# Interface mutations in a minibinder against a DUF177 domain-containing protein

The target was a DUF177 domain-containing protein from Verrucomicrobiota.

Target sequence: MKIKTASLSAEPFRVKEILQPAILGLNEPAAHAKDPIAIDLTLYLVDDLVVGSGRVETAVELQCGRCCRWLDWPIRLPDFQLRIRPPLPLWIDLTPFIREDILLALPMVAVCDERTAKGCFTDGIRALSETDVQQSIHGRDIWGILERFERNR

Starting binder sequence: NKTIEDIYKEVSPEEKRRFLKLVRAIEKIRAAPPGGPMYNMYLELFERLLKGASPELIDKIIEVVRIFDQ

All structures and binding effects described here were computed rather than measured.

## Binder helices 2 and 3 and the loop between them

Step 1 introduced Met41Ile into the starting binder, which served as the reference until a variant outranked it. Met41, in helix 3, rested against target Leu103. For the Met41Ile variant, predicted affinity stayed about level with the reference, and methionine was retained. Ile41 only grazed target Gly25, Glu28, Arg99 and Leu103, suggesting that close packing here was not essential.

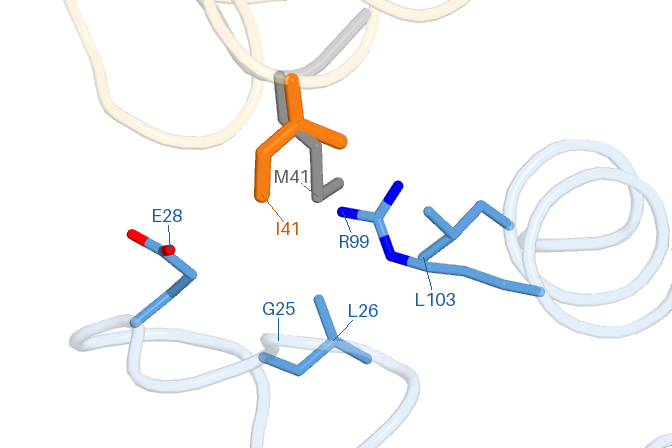
Met41Ile near target Leu26, Glu28 and Leu103, with the old side chain in gray, the new one in orange and target residues in blue. In every panel, a dashed line is a polar contact in that particular model; some don't hold up in repeat predictions, and the text doesn't count them.

Step 2 tested Leu49Lys in helix 3, where the leucine lay against target Glu100. In this variant, the binder's modelled hold on the target was essentially unchanged, and the reference stood. Lys49 formed a salt bridge with Glu100, but binder Ala32, Pro34 and Tyr39 lost contact with target His138, and binder Asp59 came near the like-charged target Glu150. These changes may have offset the new charge pair.

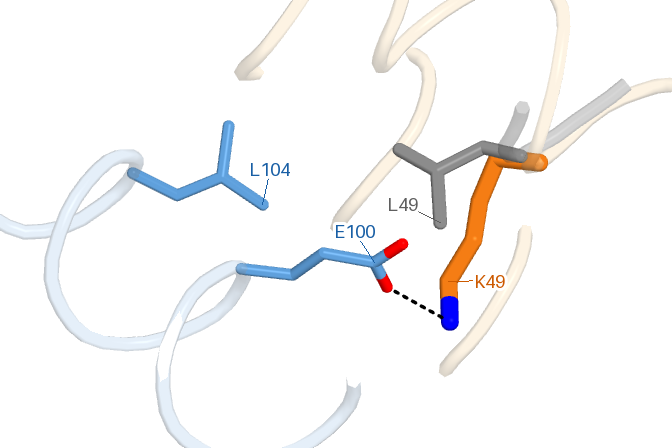
Leu49Lys beside target Glu100 and Leu104.

Step 3 placed Arg24Phe in helix 2. The arginine hydrogen-bonded to the backbone of target Leu104 and Leu106 and lay against Leu104 and Met108. With Arg24Phe present, the binder's hold was predicted to loosen, and the mutation was dropped. Phe24 merely brushed Leu104, and binder Lys28 lost contacts with target Leu106, Pro107 and Met108. A phenyl ring cannot replace arginine's hydrogen bonds, which probably explained the decline.

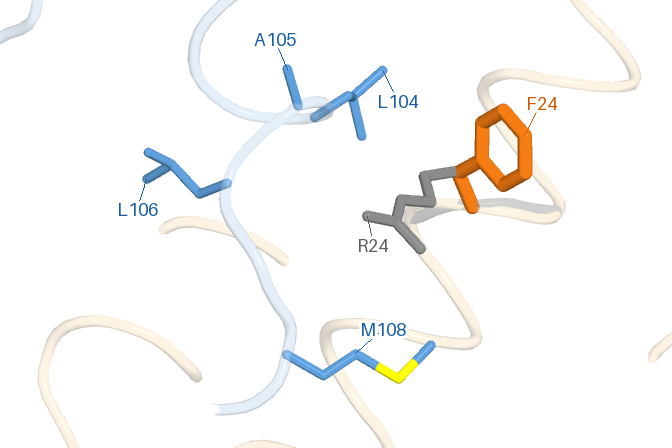
Arg24Phe with target Leu104, Ala105, Leu106 and Met108.

Step 4 examined Glu27Val, a turn further along helix 2, where the glutamate touched target Met108. Glu27Val made for a far worse binder in the predictions and was not kept. The variant could not be placed reliably on the target. Valine favors helices less than glutamate does and may have unsettled helix 2, but the modest original contact did not explain so large a loss.

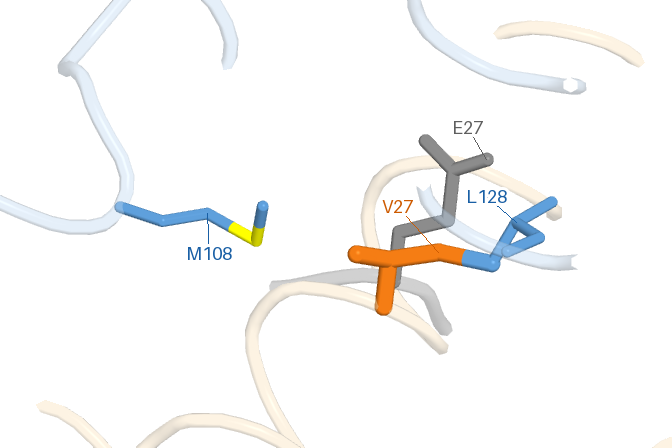
Glu27Val with target Met108 and Leu128.

Step 5 introduced Pro34Tyr into the loop after helix 2, where the proline met target Gln134, Ile137 and His138. Computed affinity for this variant remained close to that of the reference, so proline stayed. Tyr34 kept the Ile137 and His138 contacts, gave up Gln134 and hydrogen-bonded to target Asp141. The loop apparently had room for an aromatic ring, with gains and losses roughly in balance.

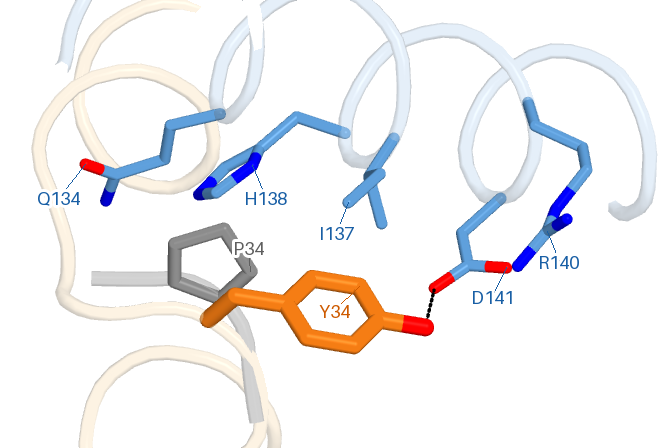
Pro34Tyr among target Gln134, Ile137, His138 and Asp141.

Step 6 tested Lys21Glu in helix 2. The lysine formed a salt bridge with target Asp101 and leaned on Leu104. In the Lys21Glu variant, the predicted hold was far weaker, and lysine was retained. No dependable bound arrangement emerged. The charge reversal most likely replaced attraction with repulsion at the acidic patch formed by target Glu100 and Asp101.

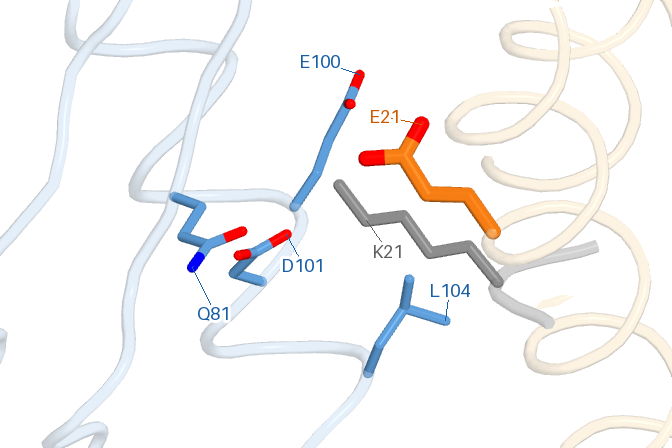
Lys21Glu with target Gln81, Glu100, Asp101 and Leu104.

Step 7 returned to helix 3 with Arg48Trp, replacing a salt-bridge partner of target Glu100. With the tryptophan present, the binder was expected to hold about as well as before, and the reference was kept. Trp48 found no consistent partner. Binder Ala32 and Pro34 lost contacts, while binder Tyr39 and Leu43 gained others around target Arg140. Either the salt bridge contributed little or this rearrangement compensated for it.

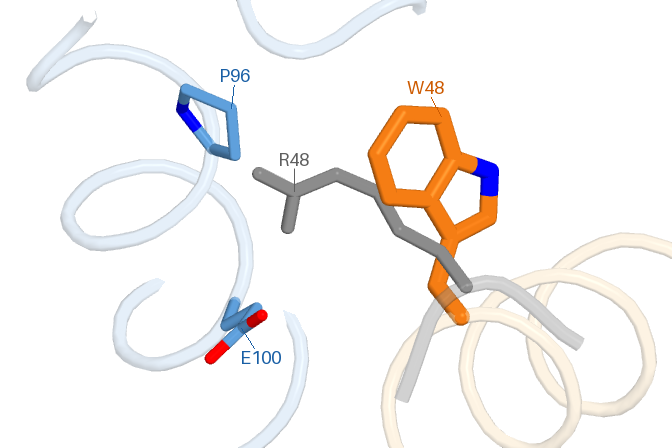
Arg48Trp with target Pro96 and Glu100.

Step 8 applied Arg24Tyr to the helix 2 arginine that bonded to the backbone of target Leu104 and Leu106. Arg24Tyr made for a worse predicted binder and was set aside. Tyr24 scarcely reached Leu104, and binder Lys28 again lost contacts with target Leu106 and Pro107. Both aromatic replacements thus fell short, suggesting that this stretch of backbone called for arginine's reach and hydrogen-bond donors, which a ring hydroxyl could not match.

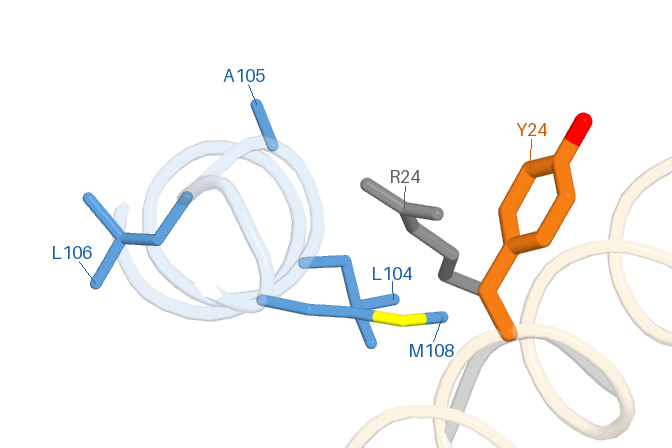
Arg24Tyr with target Leu104, Ala105, Leu106 and Met108.

## Binder helix 3 and the end of helix 2

Step 9 introduced Tyr39Lys early in helix 3. The tyrosine lay against target His138 and Asp141 and hydrogen-bonded to the latter. For the Tyr39Lys variant, predicted affinity rose, and it became the reference. Lys39 still touched both residues, now with a hydrogen bond to His138 and a salt bridge to Asp141. Pairing the aspartate with a positive charge probably outweighed the packing lost at binder Pro34 and Leu49.

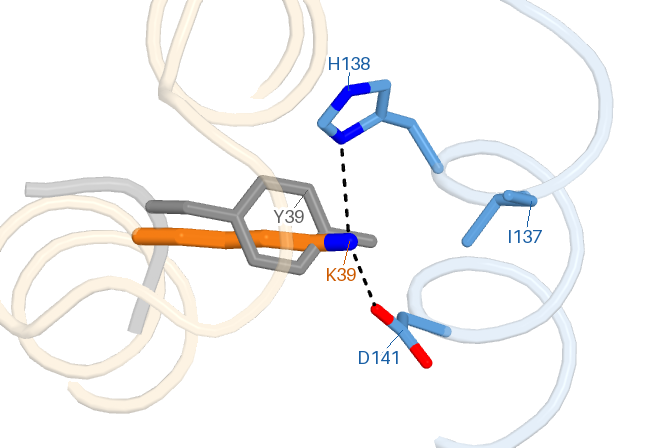
Tyr39Lys beside target Ile137, His138 and Asp141.

Step 10 added Leu43Phe to this reference, at a helix 3 position in contact with target Asp141 and Ile145. In this variant, the computed hold was weaker, so leucine remained. Phe43 extended its contacts to target Arg140 and Ile142, but binder Lys39 lost both its hydrogen bond and its salt bridge. The larger ring seemed to gain packing at the expense of more valuable polar interactions nearby.

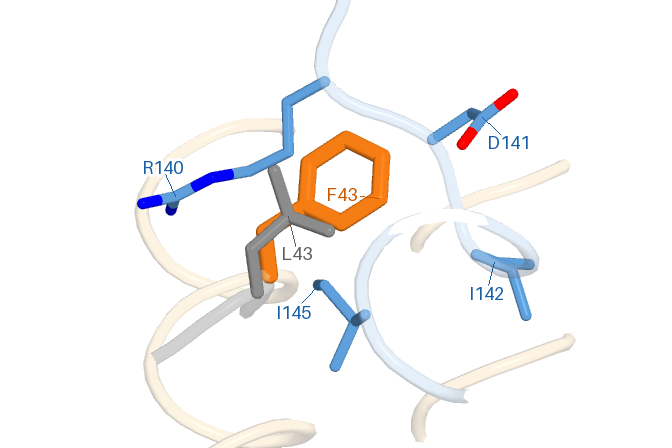
Leu43Phe among target Arg140, Asp141, Ile142 and Ile145.

Step 11 tested Lys28Met near the end of helix 2. The lysine hydrogen-bonded to the backbone of target Leu106 and Pro107 and touched Met108. With Lys28Met present, the binder's hold was predicted to tighten, and the mutation joined Tyr39Lys in the reference. Met28 settled against Leu106, Pro107 and Met108. These nonpolar residues plausibly suited a flexible, uncharged side chain, which avoided the cost of stripping water from a lysine.

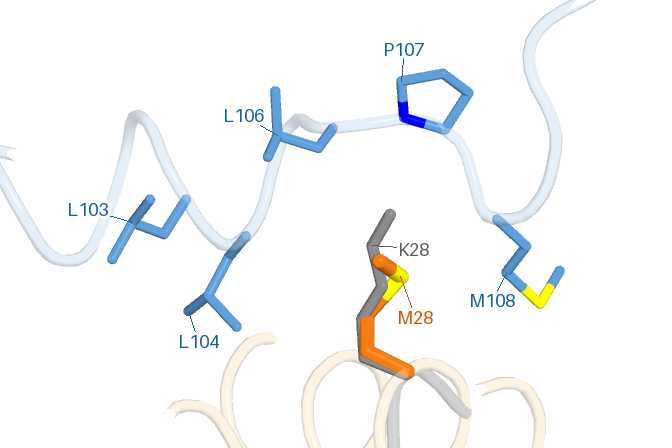
Lys28Met beside target Leu106, Pro107 and Met108.

Step 12 placed Leu45Lys in the middle of helix 3, where the leucine sat against target Glu100, Leu103 and Leu104. As modelled, Leu45Lys made for a far worse binder, and it was discarded. Its position on the target was too uncertain to assign contacts. Although Glu100 offered a possible partner, burying a charge against the target leucines was probably too costly.

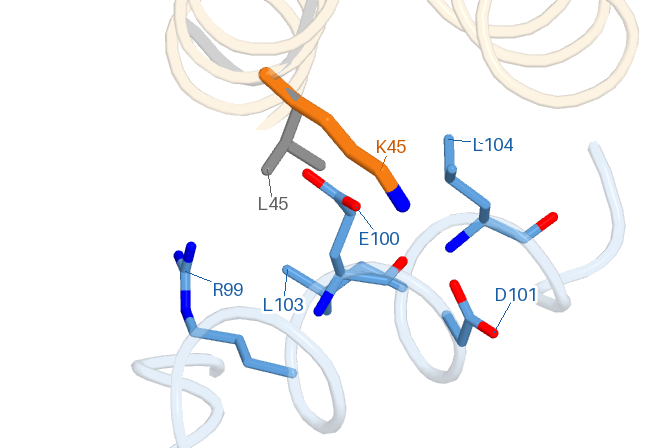
Leu45Lys, overlaid on the pose of the reference, with target Glu100, Leu103 and Leu104.

Step 13 examined Met38Gln near the start of helix 3, where the methionine contacted target Leu26 and Glu28. For this variant, computed affinity fell relative to the reference, and methionine was kept. Gln38 hydrogen-bonded to Glu28 through its own backbone but lost the packing on both residues. Since the two side chains are similar in length, methionine's nonpolar character was the likely advantage.

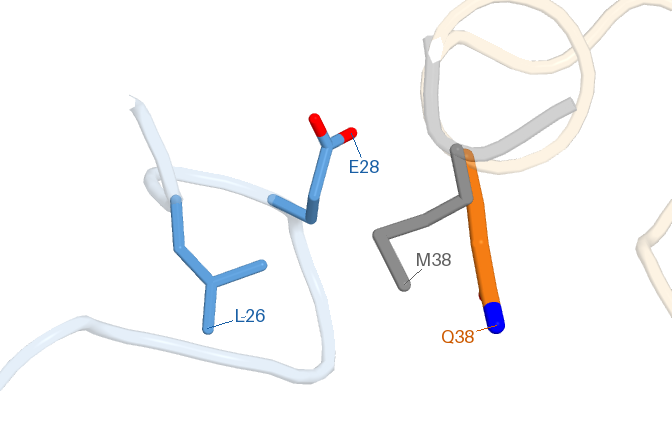
Met38Gln with target Leu26 and Glu28.

Step 14 applied Leu45Ile to the helix 3 leucine facing target Glu100, Leu103 and Leu104. In the Leu45Ile variant, the predicted hold was stronger, and the mutation was carried forward with Tyr39Lys and Lys28Met. Ile45 met the same target residues, while binder Arg48 gained packing against Glu100. Isoleucine preserved the nonpolar character that lysine had removed and may have fitted more snugly, although such similar contacts did not fully explain the gain.

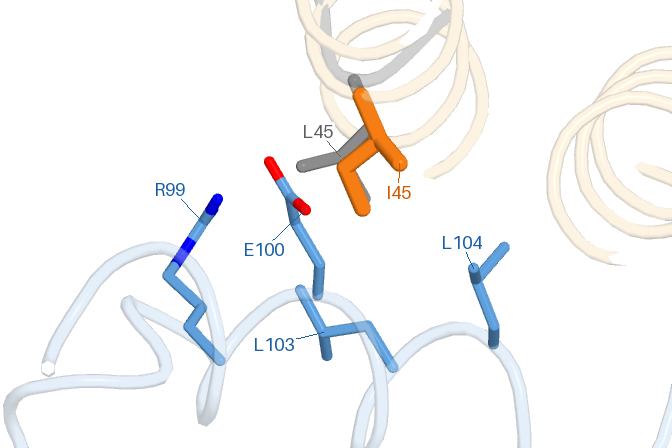
Leu45Ile with target Arg99, Glu100, Leu103 and Leu104.

## Binder helix 4, helix 3 and the loop after helix 2

Step 15 introduced Ile62Val into helix 4, where the isoleucine lay against target Trp143, Leu146 and Glu150. With valine present, the modelled hold stayed much the same, and the reference was unchanged. Val62 kept Trp143 and Glu150 but no longer reached Leu146, and binder Lys39 regained a hydrogen bond to target His138 that had lapsed in the reference. Binder Phe46, Leu50 and Val65 also covered Leu146, perhaps making the lost contact dispensable.

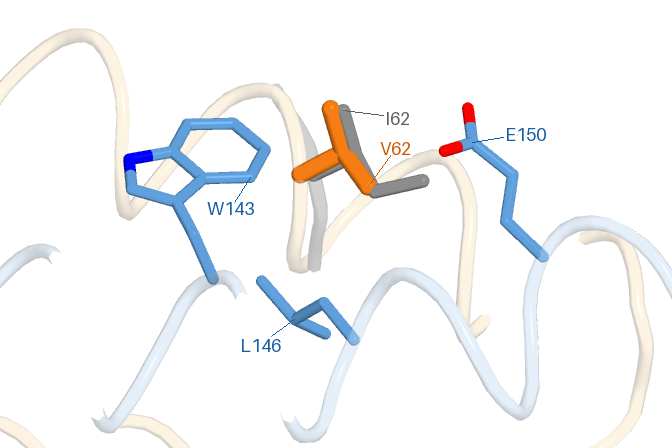
Ile62Val beside target Trp143, Leu146 and Glu150.

Step 16 retested Met41Ile in the current reference, whose helix 3 methionine touched target Leu26 as well as Leu103. Met41Ile made for an essentially unchanged binder in the predictions and was not adopted. Ile41 again only skimmed target Gly25, Glu28, Arg99 and Leu103. Binder Lys39 bonded to target His138, while binder Met28 lost contact with target Leu106. The same outcome in both backgrounds suggested that either nonpolar residue would serve.

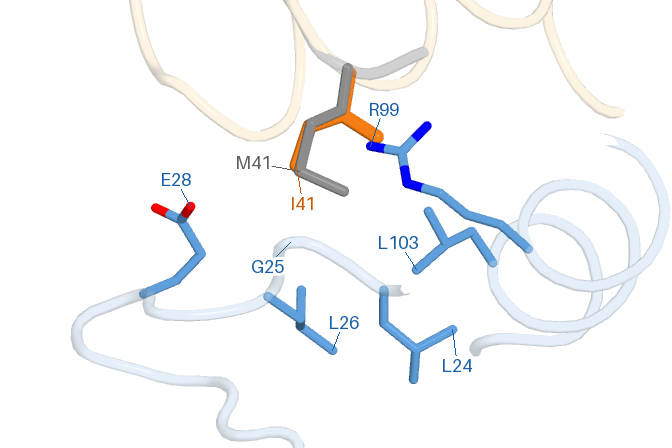
Met41Ile among target Gly25, Leu26, Glu28, Arg99 and Leu103.

Step 17 tested Ala32His in the loop, where the alanine made only glancing contact with target Ser136. For the Ala32His variant, predicted affinity stayed about level, and alanine was retained. His32 made similarly faint contact with target Gln134, so this side chain probably lay too far toward the edge of the interface to matter much.

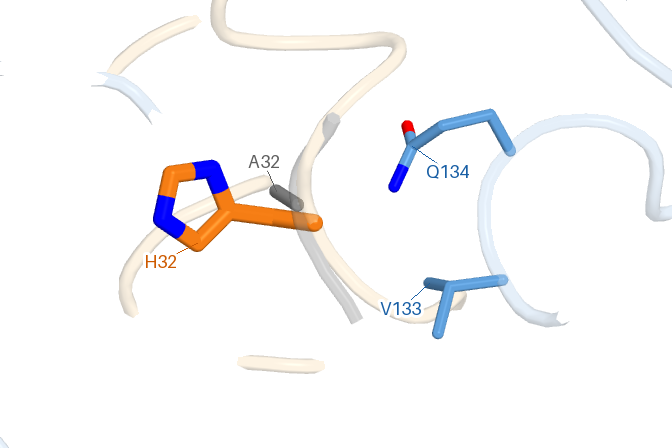
Ala32His near target Val133 and Gln134.

## The interface as a whole

The best design in the series combined Lys28Met, Tyr39Lys and Leu45Ile. It ranked far above the starting binder in predicted binding, and its interface was modelled with confidence.

Best binder sequence: NKTIEDIYKEVSPEEKRRFLKLVRAIEMIRAAPPGGPMKNMYLEIFERLLKGASPELIDKIIEVVRIFDQ

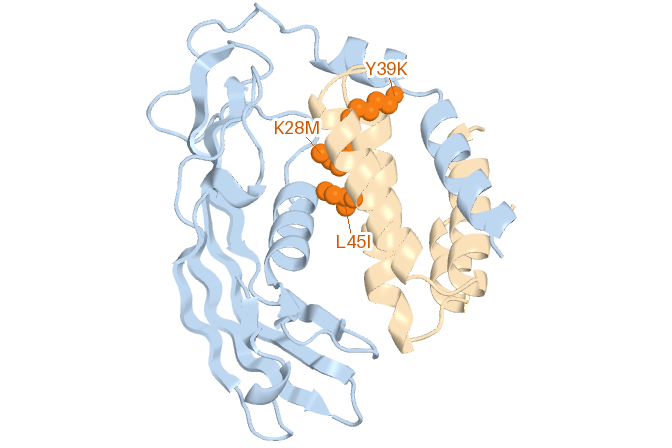
The whole final complex, with the target in pale blue, the binder in pale orange and the side chains changed by Lys28Met, Tyr39Lys and Leu45Ile as orange spheres.

The predictions favored nonpolar side chains against the target's nonpolar patches: binder Ile45 on Leu103 and Leu104, Met28 on Leu106 to Met108, and Met38 on Leu26. They also favored well-placed basic residues, with binder Lys21 paired to target Asp101, Lys39 paired to Asp141, and Arg24 bonded to the backbone of Leu104 and Leu106. Binder Phe46, Leu50 and Val65 covered the hydrophobic face of the target helix spanning Ile142 to Phe149, although these positions were not varied.

Binder positions 32, 34, 41, 48, 49 and 62 accepted the mutations tried without clear predicted benefit, even where a new salt bridge or hydrogen bond formed. The predictions argued against aromatic rings at 24, phenylalanine in place of leucine at 43 and a polar amide at 38. They argued most strongly against a negative charge at 21, valine in place of glutamate at 27 and a positive charge at 45.